Eighteen mutants of a helical minibinder on a zinc finger domain

The target is a YgiT-type zinc finger domain protein from Selenomonas, and the sequence shown here may be only one domain of it. Zinc fingers are small folds that typically use cysteines, sometimes with histidines, to hold a zinc ion. The binder is a minibinder of 83 residues.

Both the structures and the verdicts below come from computation: they are predictions about the interface, and nobody has measured an affinity here.

Target sequence: MKNCTFCKGTTKDGFSTFTVDLENCVIVIRNVPSQICEQCGETYYSTEVMQQLFRIAQDVRHNMTEIVIVNYQTAA

Starting binder sequence: SSDEDDEAIDSEAREFSELLEAAKKAKSRERLRRIADRFEELLRRFRRRVARRNREARVLYALMAEFFDPFLKQIDRELRERS

The site on the target combines a helix with neighboring strands and loops. Target F54 sits on the helix among M50, L53 and A57, with F18, V20 and L22 on the strands nearby. Around this greasy area lie polar and charged residues: E23 and N24 in a loop, E42 on a strand, R61 further along the helix, and K2 and N3 near the start of the chain.

The starting binder meets this surface with two helices. On helix 1, F16 packs against F54, while L20, E21 and K24 meet Q51. Helix 3 supplies most of the rest. Its L63, M64 and F67 cover F54 and its neighbors, F71 lies over T47, M50 and Q51, E56 pairs with R61, and R58 pairs with E23. Near the end of the helix, R77 reaches the N-terminal stretch. In each trial below, a mutant was compared with the working design, meaning the best one so far.

The first mutant was R77G. R77 made a hydrogen bond through its side chain to the backbone of target N3 and packed against T5 and Y44. R77G is predicted to impair binding to the target, so the starting binder remained the working design. The model gave no reliable placement for G77. Glycine has no side chain to replace those contacts, which probably accounts for the loss.

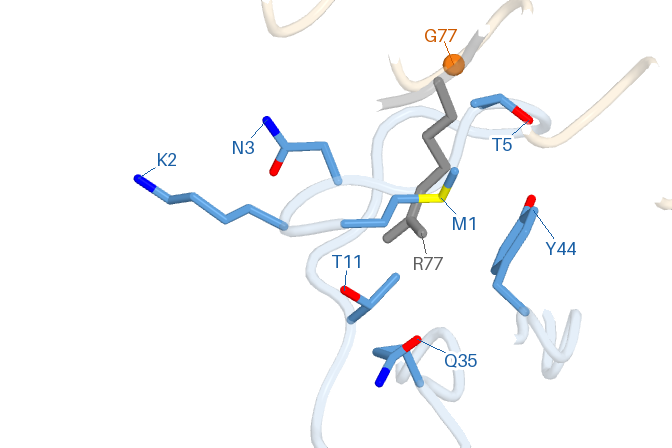
Close-up of R77G, with the old side chain in gray, the new residue in orange and target residues including N3, T5 and Y44 in blue. Only one of the repeated predictions is pictured each time, with dashes for its possible hydrogen bonds; the text follows the consensus of the predictions, so the two can differ.

Next came Q74R/I75Q, two neighbors on helix 3. Q74 packed against Y45, S46 and M50 of the target, and I75 against T47. Placed in the working design, the pair shifts predicted binding unfavorably, and by a large margin, so it was not kept. Neither new side chain could be positioned with confidence. The pair added a positive charge and swapped a greasy residue for a polar one, but the trial can't say which change did the harm.

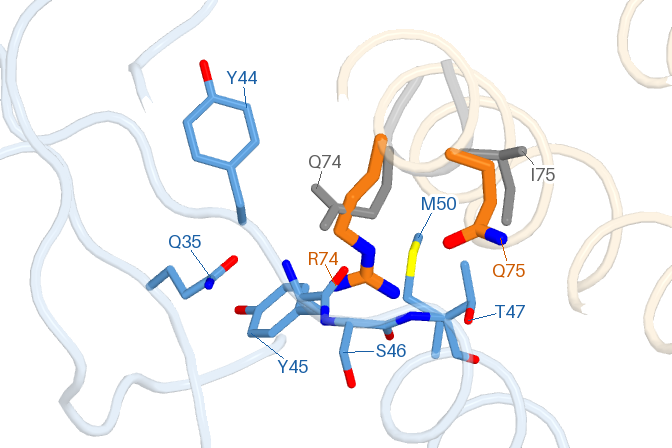
Close-up of Q74R/I75Q laid onto the earlier design's pose, with target residues Y45, S46, T47 and M50.

The F16Y/F71Y mutant put a hydroxyl group on two aromatic rings. F16 packed against F54 from helix 1, and F71 covered T47, M50 and Q51 from helix 3. Relative to the working design, the double mutant had a much weaker predicted association with the target, and it was set aside. The model was unsure where either tyrosine would sit. Extra polarity against a largely greasy surface may be the problem, though the two mutations can't be separated here.

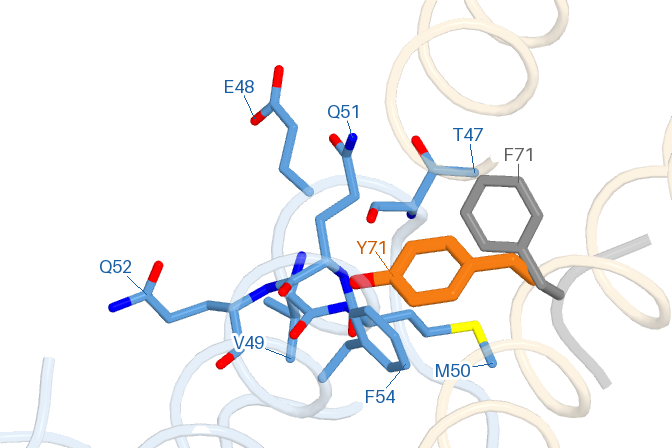
Close-up of F71Y from this double mutant, laid onto the earlier design's pose, with target residues T47, M50 and Q51.

R55W/E78R changed two helix 3 positions. R55 packed against N24 and M64 of the target, while E78 only grazed S46 and T47. The pair appears to have no effect on predicted binding, and the working design stayed as it was. W55 made only light contact with E23 and N24, and R78 just brushed T47. Elsewhere, the binder's K73 gained a salt bridge with E42 and L20 reached M50, while E56 lost its packing on R61. These gains and losses may roughly cancel.

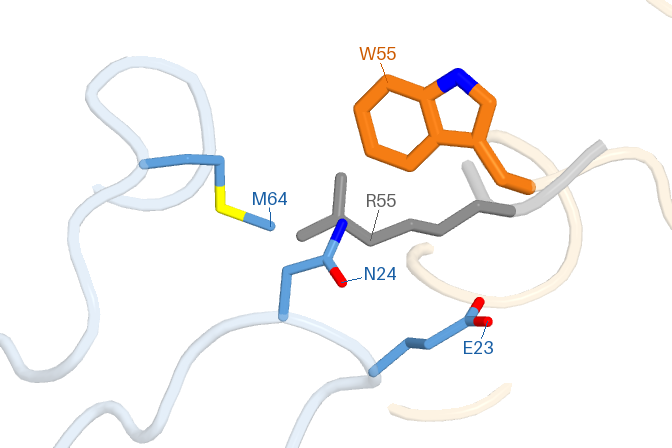
Close-up of R55W with the old binder laid onto the new pose, showing target residues E23, N24 and M64.

F67A trimmed a large ring to a methyl group. F67 packed against F18, L53 and F54, in the greasy part of the site. In the working design, this mutation shifts predicted binding strongly in the unfavorable direction, so F67 stayed. No dependable contacts could be read for A67. Alanine is probably too small to fill the space the ring had occupied.

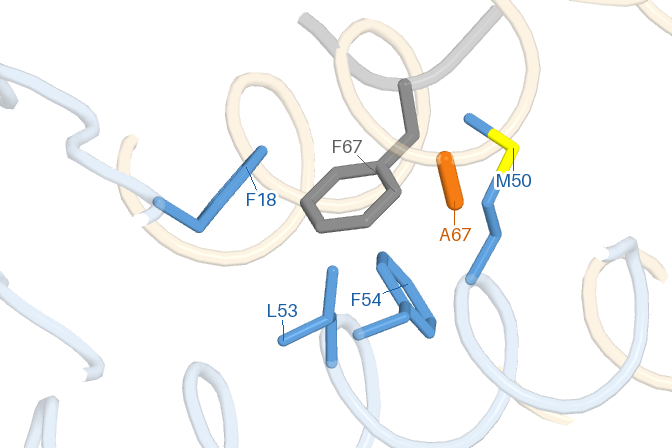
Close-up of F67A laid onto the earlier design's pose, with target residues F18, M50, L53 and F54.

E56R reversed a charge. E56 packed against target R61 and formed a salt bridge with it. Relative to the working design, E56R weakened the predicted association with the target, and it was not carried forward. The placement of R56 was uncertain. The likely reason is charge: an arginine here would face another arginine, where the glutamate had faced its opposite.

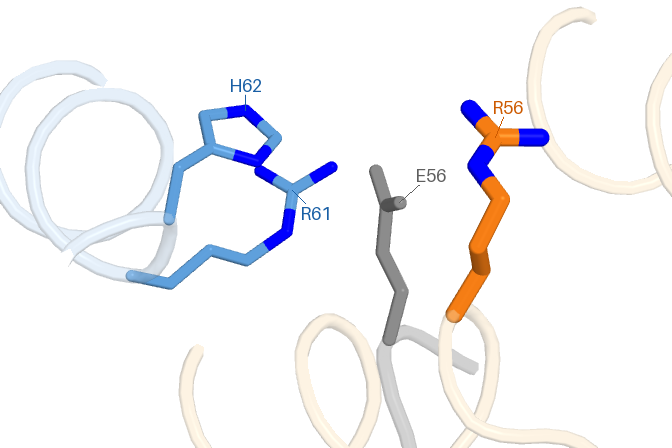
Close-up of E56R laid onto the earlier design's pose, with target residues R61 and H62.

F16Y was then tried alone, at the position where F16 packs against F54. It appears to impair predicted binding severely, so F16 was retained. As in the double mutant, Y16 had no dependable pose. This shows that F16Y is enough by itself to bring a large predicted loss, and it leaves the contribution of F71Y unknown. The added hydroxyl probably suits the contact with F54 poorly.

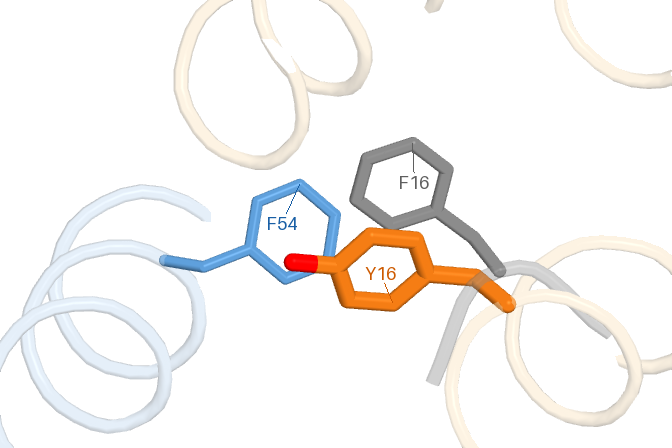
Close-up of F16Y laid onto the earlier design's pose, with target residue F54.

L20H replaced a greasy side chain on helix 1 with a polar ring. L20 packed against Q51 of the target. Placed in the working design, L20H shifts predicted binding unfavorably, and the leucine was kept. The model offered no trustworthy contacts for H20. Leucine's nonpolar bulk may simply suit this spot better than histidine's more polar ring.

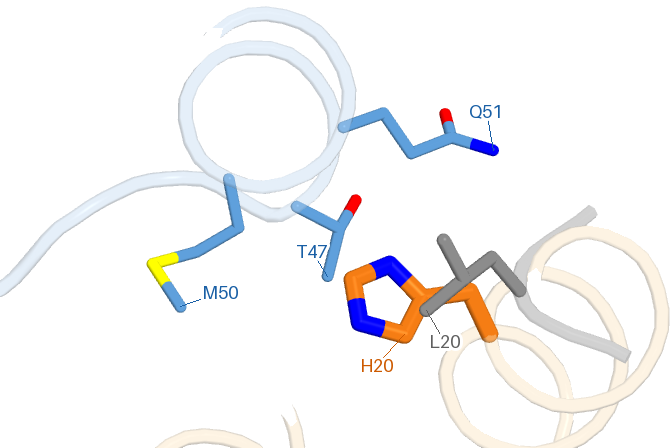
Close-up of L20H, with target residues T47, M50 and Q51.

F67M returned to the position that had packed against F18, L53 and F54, this time with another large nonpolar side chain. Relative to the working design, F67M did not alter the predicted association with the target, so the phenylalanine stayed. M67 packed against M50 and F54. D10 gained a salt bridge with R61, while the one between R58 and E23 was lost. Methionine probably keeps enough greasy bulk to stand in for the ring, as alanine could not.

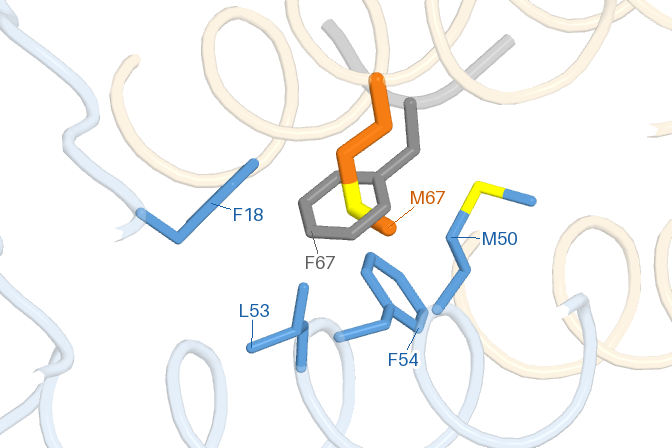
Close-up of F67M, with target residues F18, M50, L53 and F54.

F16D/F71R put charges in place of two aromatic residues. F16 packed against F54, and F71 against T47, M50 and Q51. The pair appears to impair predicted binding badly, and it was dropped. Neither D16 nor R71 had a position worth reading. Charged groups are costly to bury against greasy neighbors, which fits the result, though the share of each mutation is unknown.

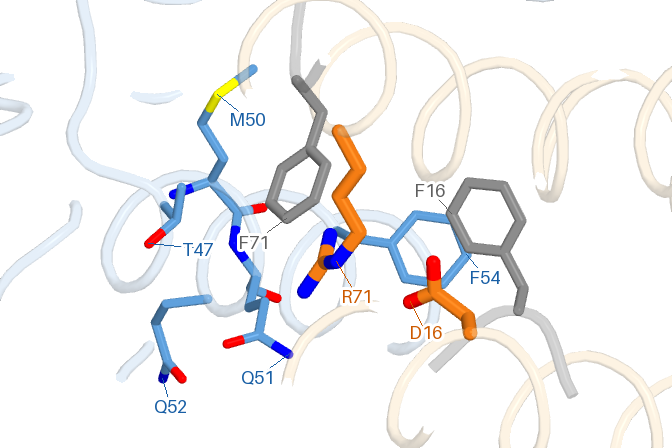
Close-up of F16D/F71R laid onto the earlier design's pose, with target residues T47, M50, Q51 and F54.

L63F/F71Y enlarged one side chain and added a hydroxyl to another. L63 packed against V20, L22, F54 and A57 of the target, and F71 against T47, M50 and Q51. In the working design, the pair shifts predicted binding far in the unfavorable direction, so both original residues remained. The model could not place either new ring confidently. The larger ring at 63 may fit poorly, but F71Y could equally be to blame.

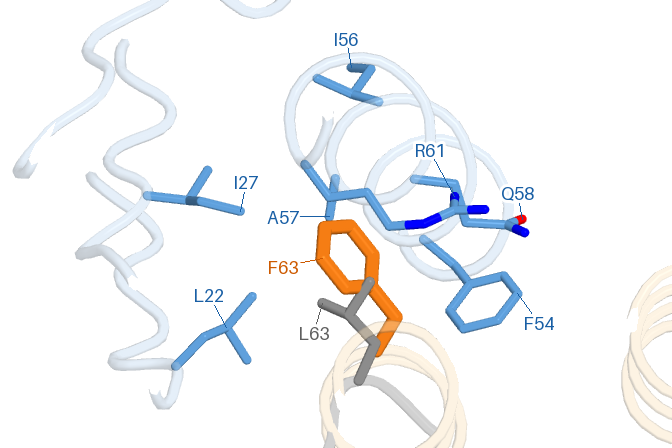
Close-up of L63F from this double mutant, laid onto the earlier design's pose, with target residues L22, F54, A57 and Q58.

E56D/R77F shortened an acid and exchanged a charged side chain for an aromatic one. E56 packed against R61 and formed a salt bridge with it, while R77 bonded to the backbone of N3 and packed against T5 and Y44. Relative to the working design, the pair strengthened the predicted association with the target, and both mutations were carried forward. F77 packed against K2, T5, T11, Q35 and Y44, while D56 only skimmed R61. K73 also gained a salt bridge with E42. The broad contact made by F77 is a plausible source of the gain, though E56D was never tested alone.

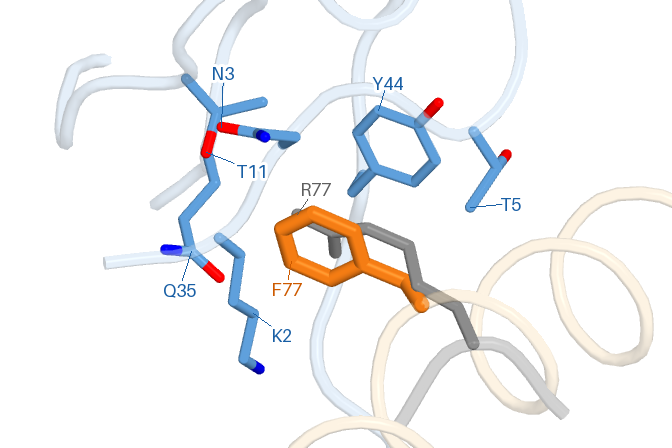
Close-up of R77F from this double mutant, with target residues K2, T5, T11, Q35 and Y44.

L63Y/E66Q was built on that new working design. There, L63 packed against V20, F54 and A57, and E66 against V20. The pair appears to impair predicted binding by a wide margin, so neither mutation was kept. Contacts for Y63 and Q66 could not be read with confidence. Tyrosine is both larger and more polar than leucine, which may count against it here, but the effect of E66Q is not isolated.

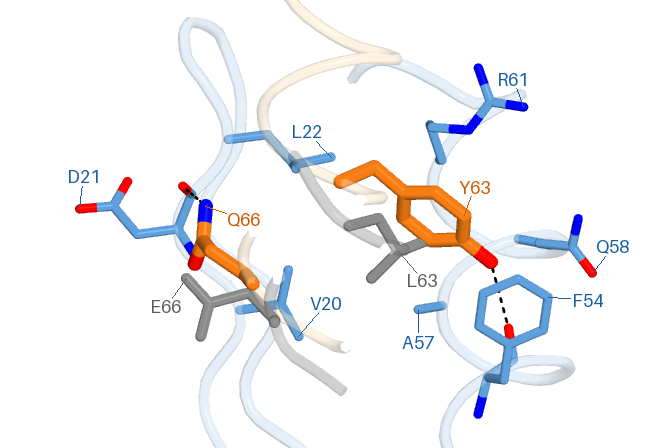
Close-up of L63Y/E66Q, with target residues V20, L22, F54 and A57.

A13H/V59T changed one position on each of two helices. A13 had only slight contact with F54 and Q58, and V59 packed against L22. When placed in the working design, the pair shifts predicted binding unfavorably, and it was not adopted. This happened even though H13 gained a hydrogen bond to Q58 and T59 packed against both L22 and R61. L20 lost its packing on Q51, and L60 lost its packing on F54. Those losses may outweigh the new polar contacts.

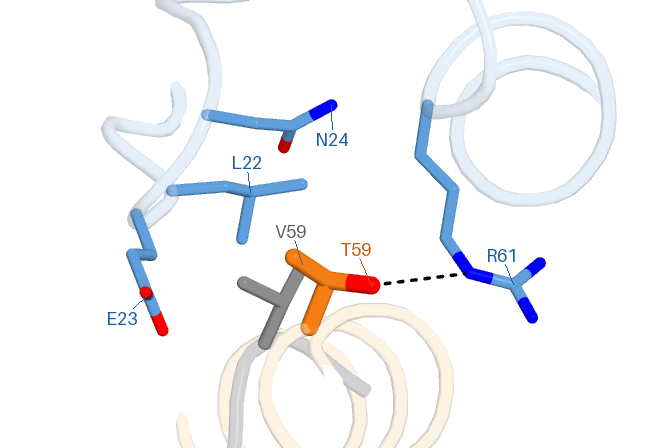
Close-up of V59T from this double mutant, with target residues L22, E23, N24 and R61.

L63F/M64I reshaped two greasy neighbors. L63 packed against V20, F54 and A57, and M64 against F54. Relative to the working design, the pair weakened the predicted association with the target, so L63 and M64 stayed. F63 kept all of its predecessor's contacts and added F18, and I64 still packed against F54. The contacts therefore don't explain the loss.

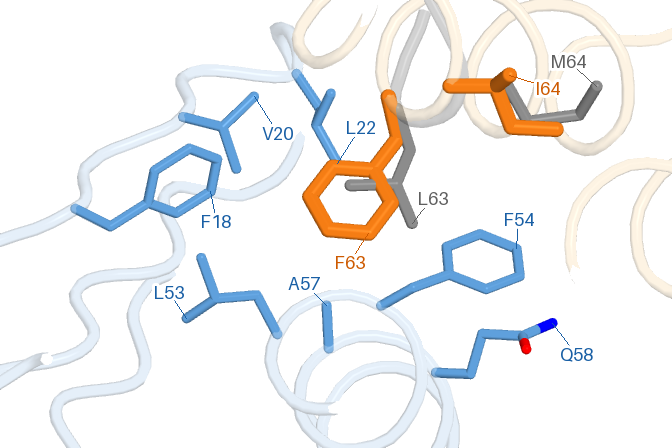
Close-up of L63F/M64I, with target residues F18, V20, F54 and A57.

A23G removed a methyl group from helix 1, where A23 lay at the edge of contact with T47. The mutation appears to impair predicted binding, and alanine was kept. G23 held no lasting contact with the target, while L63 gained packing on Q58 and R80 on T5. So little contact was lost that the interface alone hardly accounts for the result. Glycine generally makes helices less stable, which may matter more.

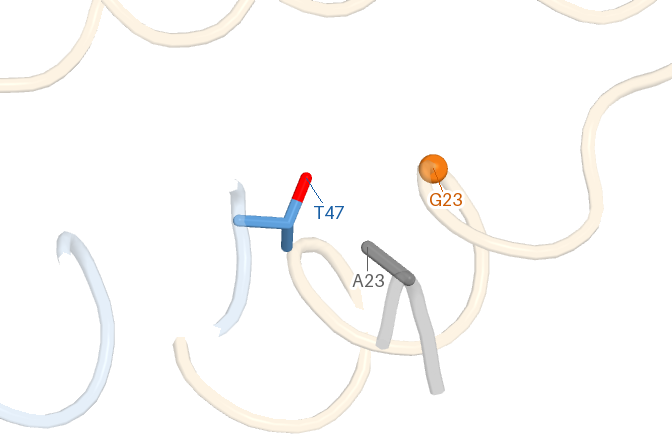
Close-up of A23G, with target residue T47.

R80Q replaced a positive side chain with a neutral, polar one in the loop after helix 3. R80 had merely brushed K2 of the target. In the working design, R80Q shifts predicted binding favorably, and by a large margin, so it was carried forward. Q80 packed against K2 and N3, and its side chain formed a hydrogen bond to the backbone of N3. Removing a positive charge beside a lysine probably helped.

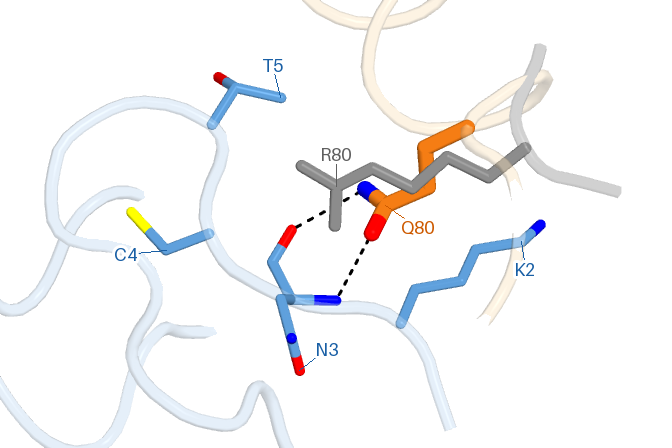
Close-up of R80Q, with target residues K2, N3, C4 and T5.

L60A cut back a greasy side chain on helix 3 that packed against F54. Relative to the working design, it did not alter the predicted association with the target, so L60 remained. A60 had only faint contact with R61. In compensation, perhaps, D56 gained a salt bridge with R61 and V59 packed against E23 and N24.

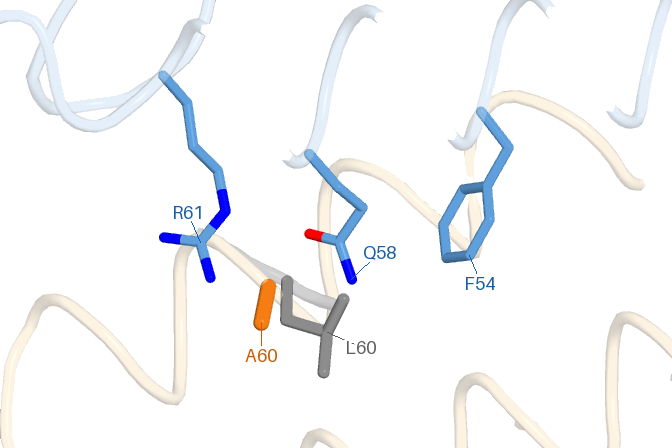
Close-up of L60A, with target residues F54, Q58 and R61.

The best design overall is therefore the starting binder with E56D, R77F and R80Q, and it is predicted to bind far better than the start.

Final binder sequence: SSDEDDEAIDSEAREFSELLEAAKKAKSRERLRRIADRFEELLRRFRRRVARRNRDARVLYALMAEFFDPFLKQIDFELQERS

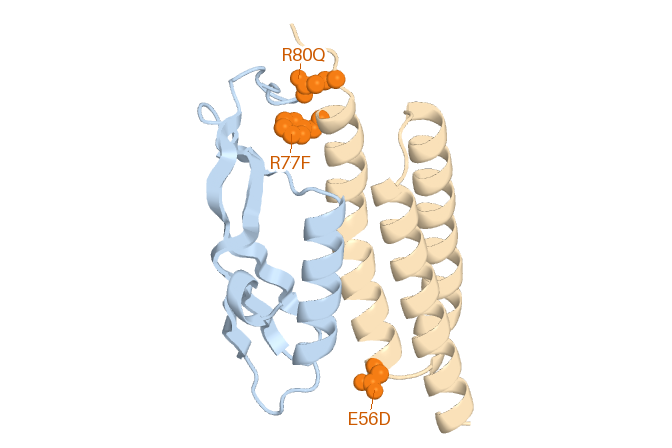
The whole final complex, with the target in pale blue, the binder in pale orange and the side chains that differ from the start as orange spheres.

Taken together, the predictions favor a binder with a greasy center and well-matched polar edges. The center is the target's F54 and its neighbors. Position 16 wants phenylalanine, since even one added hydroxyl was costly. Position 67 needs a large nonpolar side chain: phenylalanine and methionine served about equally, and alanine failed. Leucine looks best at 63, although every replacement there came with a second mutation. The same doubt applies to F71, whose replacements fared badly only in company. Leucine is also favored at 20, but L60 could be trimmed at no clear predicted cost.

At the edges, charge matters. Position 56 faces R61 and favors an acid over arginine; whether aspartate is better than glutamate remains open. K73 was never mutated, but in the final model it pairs with E42, a good reason to leave it alone. Near the target's N-terminal stretch, position 77 favors a broad aromatic side chain that can pack against K2, Q35 and Y44, and glycine is a poor choice. Position 80 favors a neutral, polar side chain that can reach N3 without setting a positive charge beside K2.

What to avoid follows from this: polar or charged groups facing F54, small residues where a large greasy one fills space, and positive charges facing R61 or K2. Extra contacts are no guarantee either, since L63F/M64I gained one and A13H/V59T gained several, yet both were predicted to bind worse.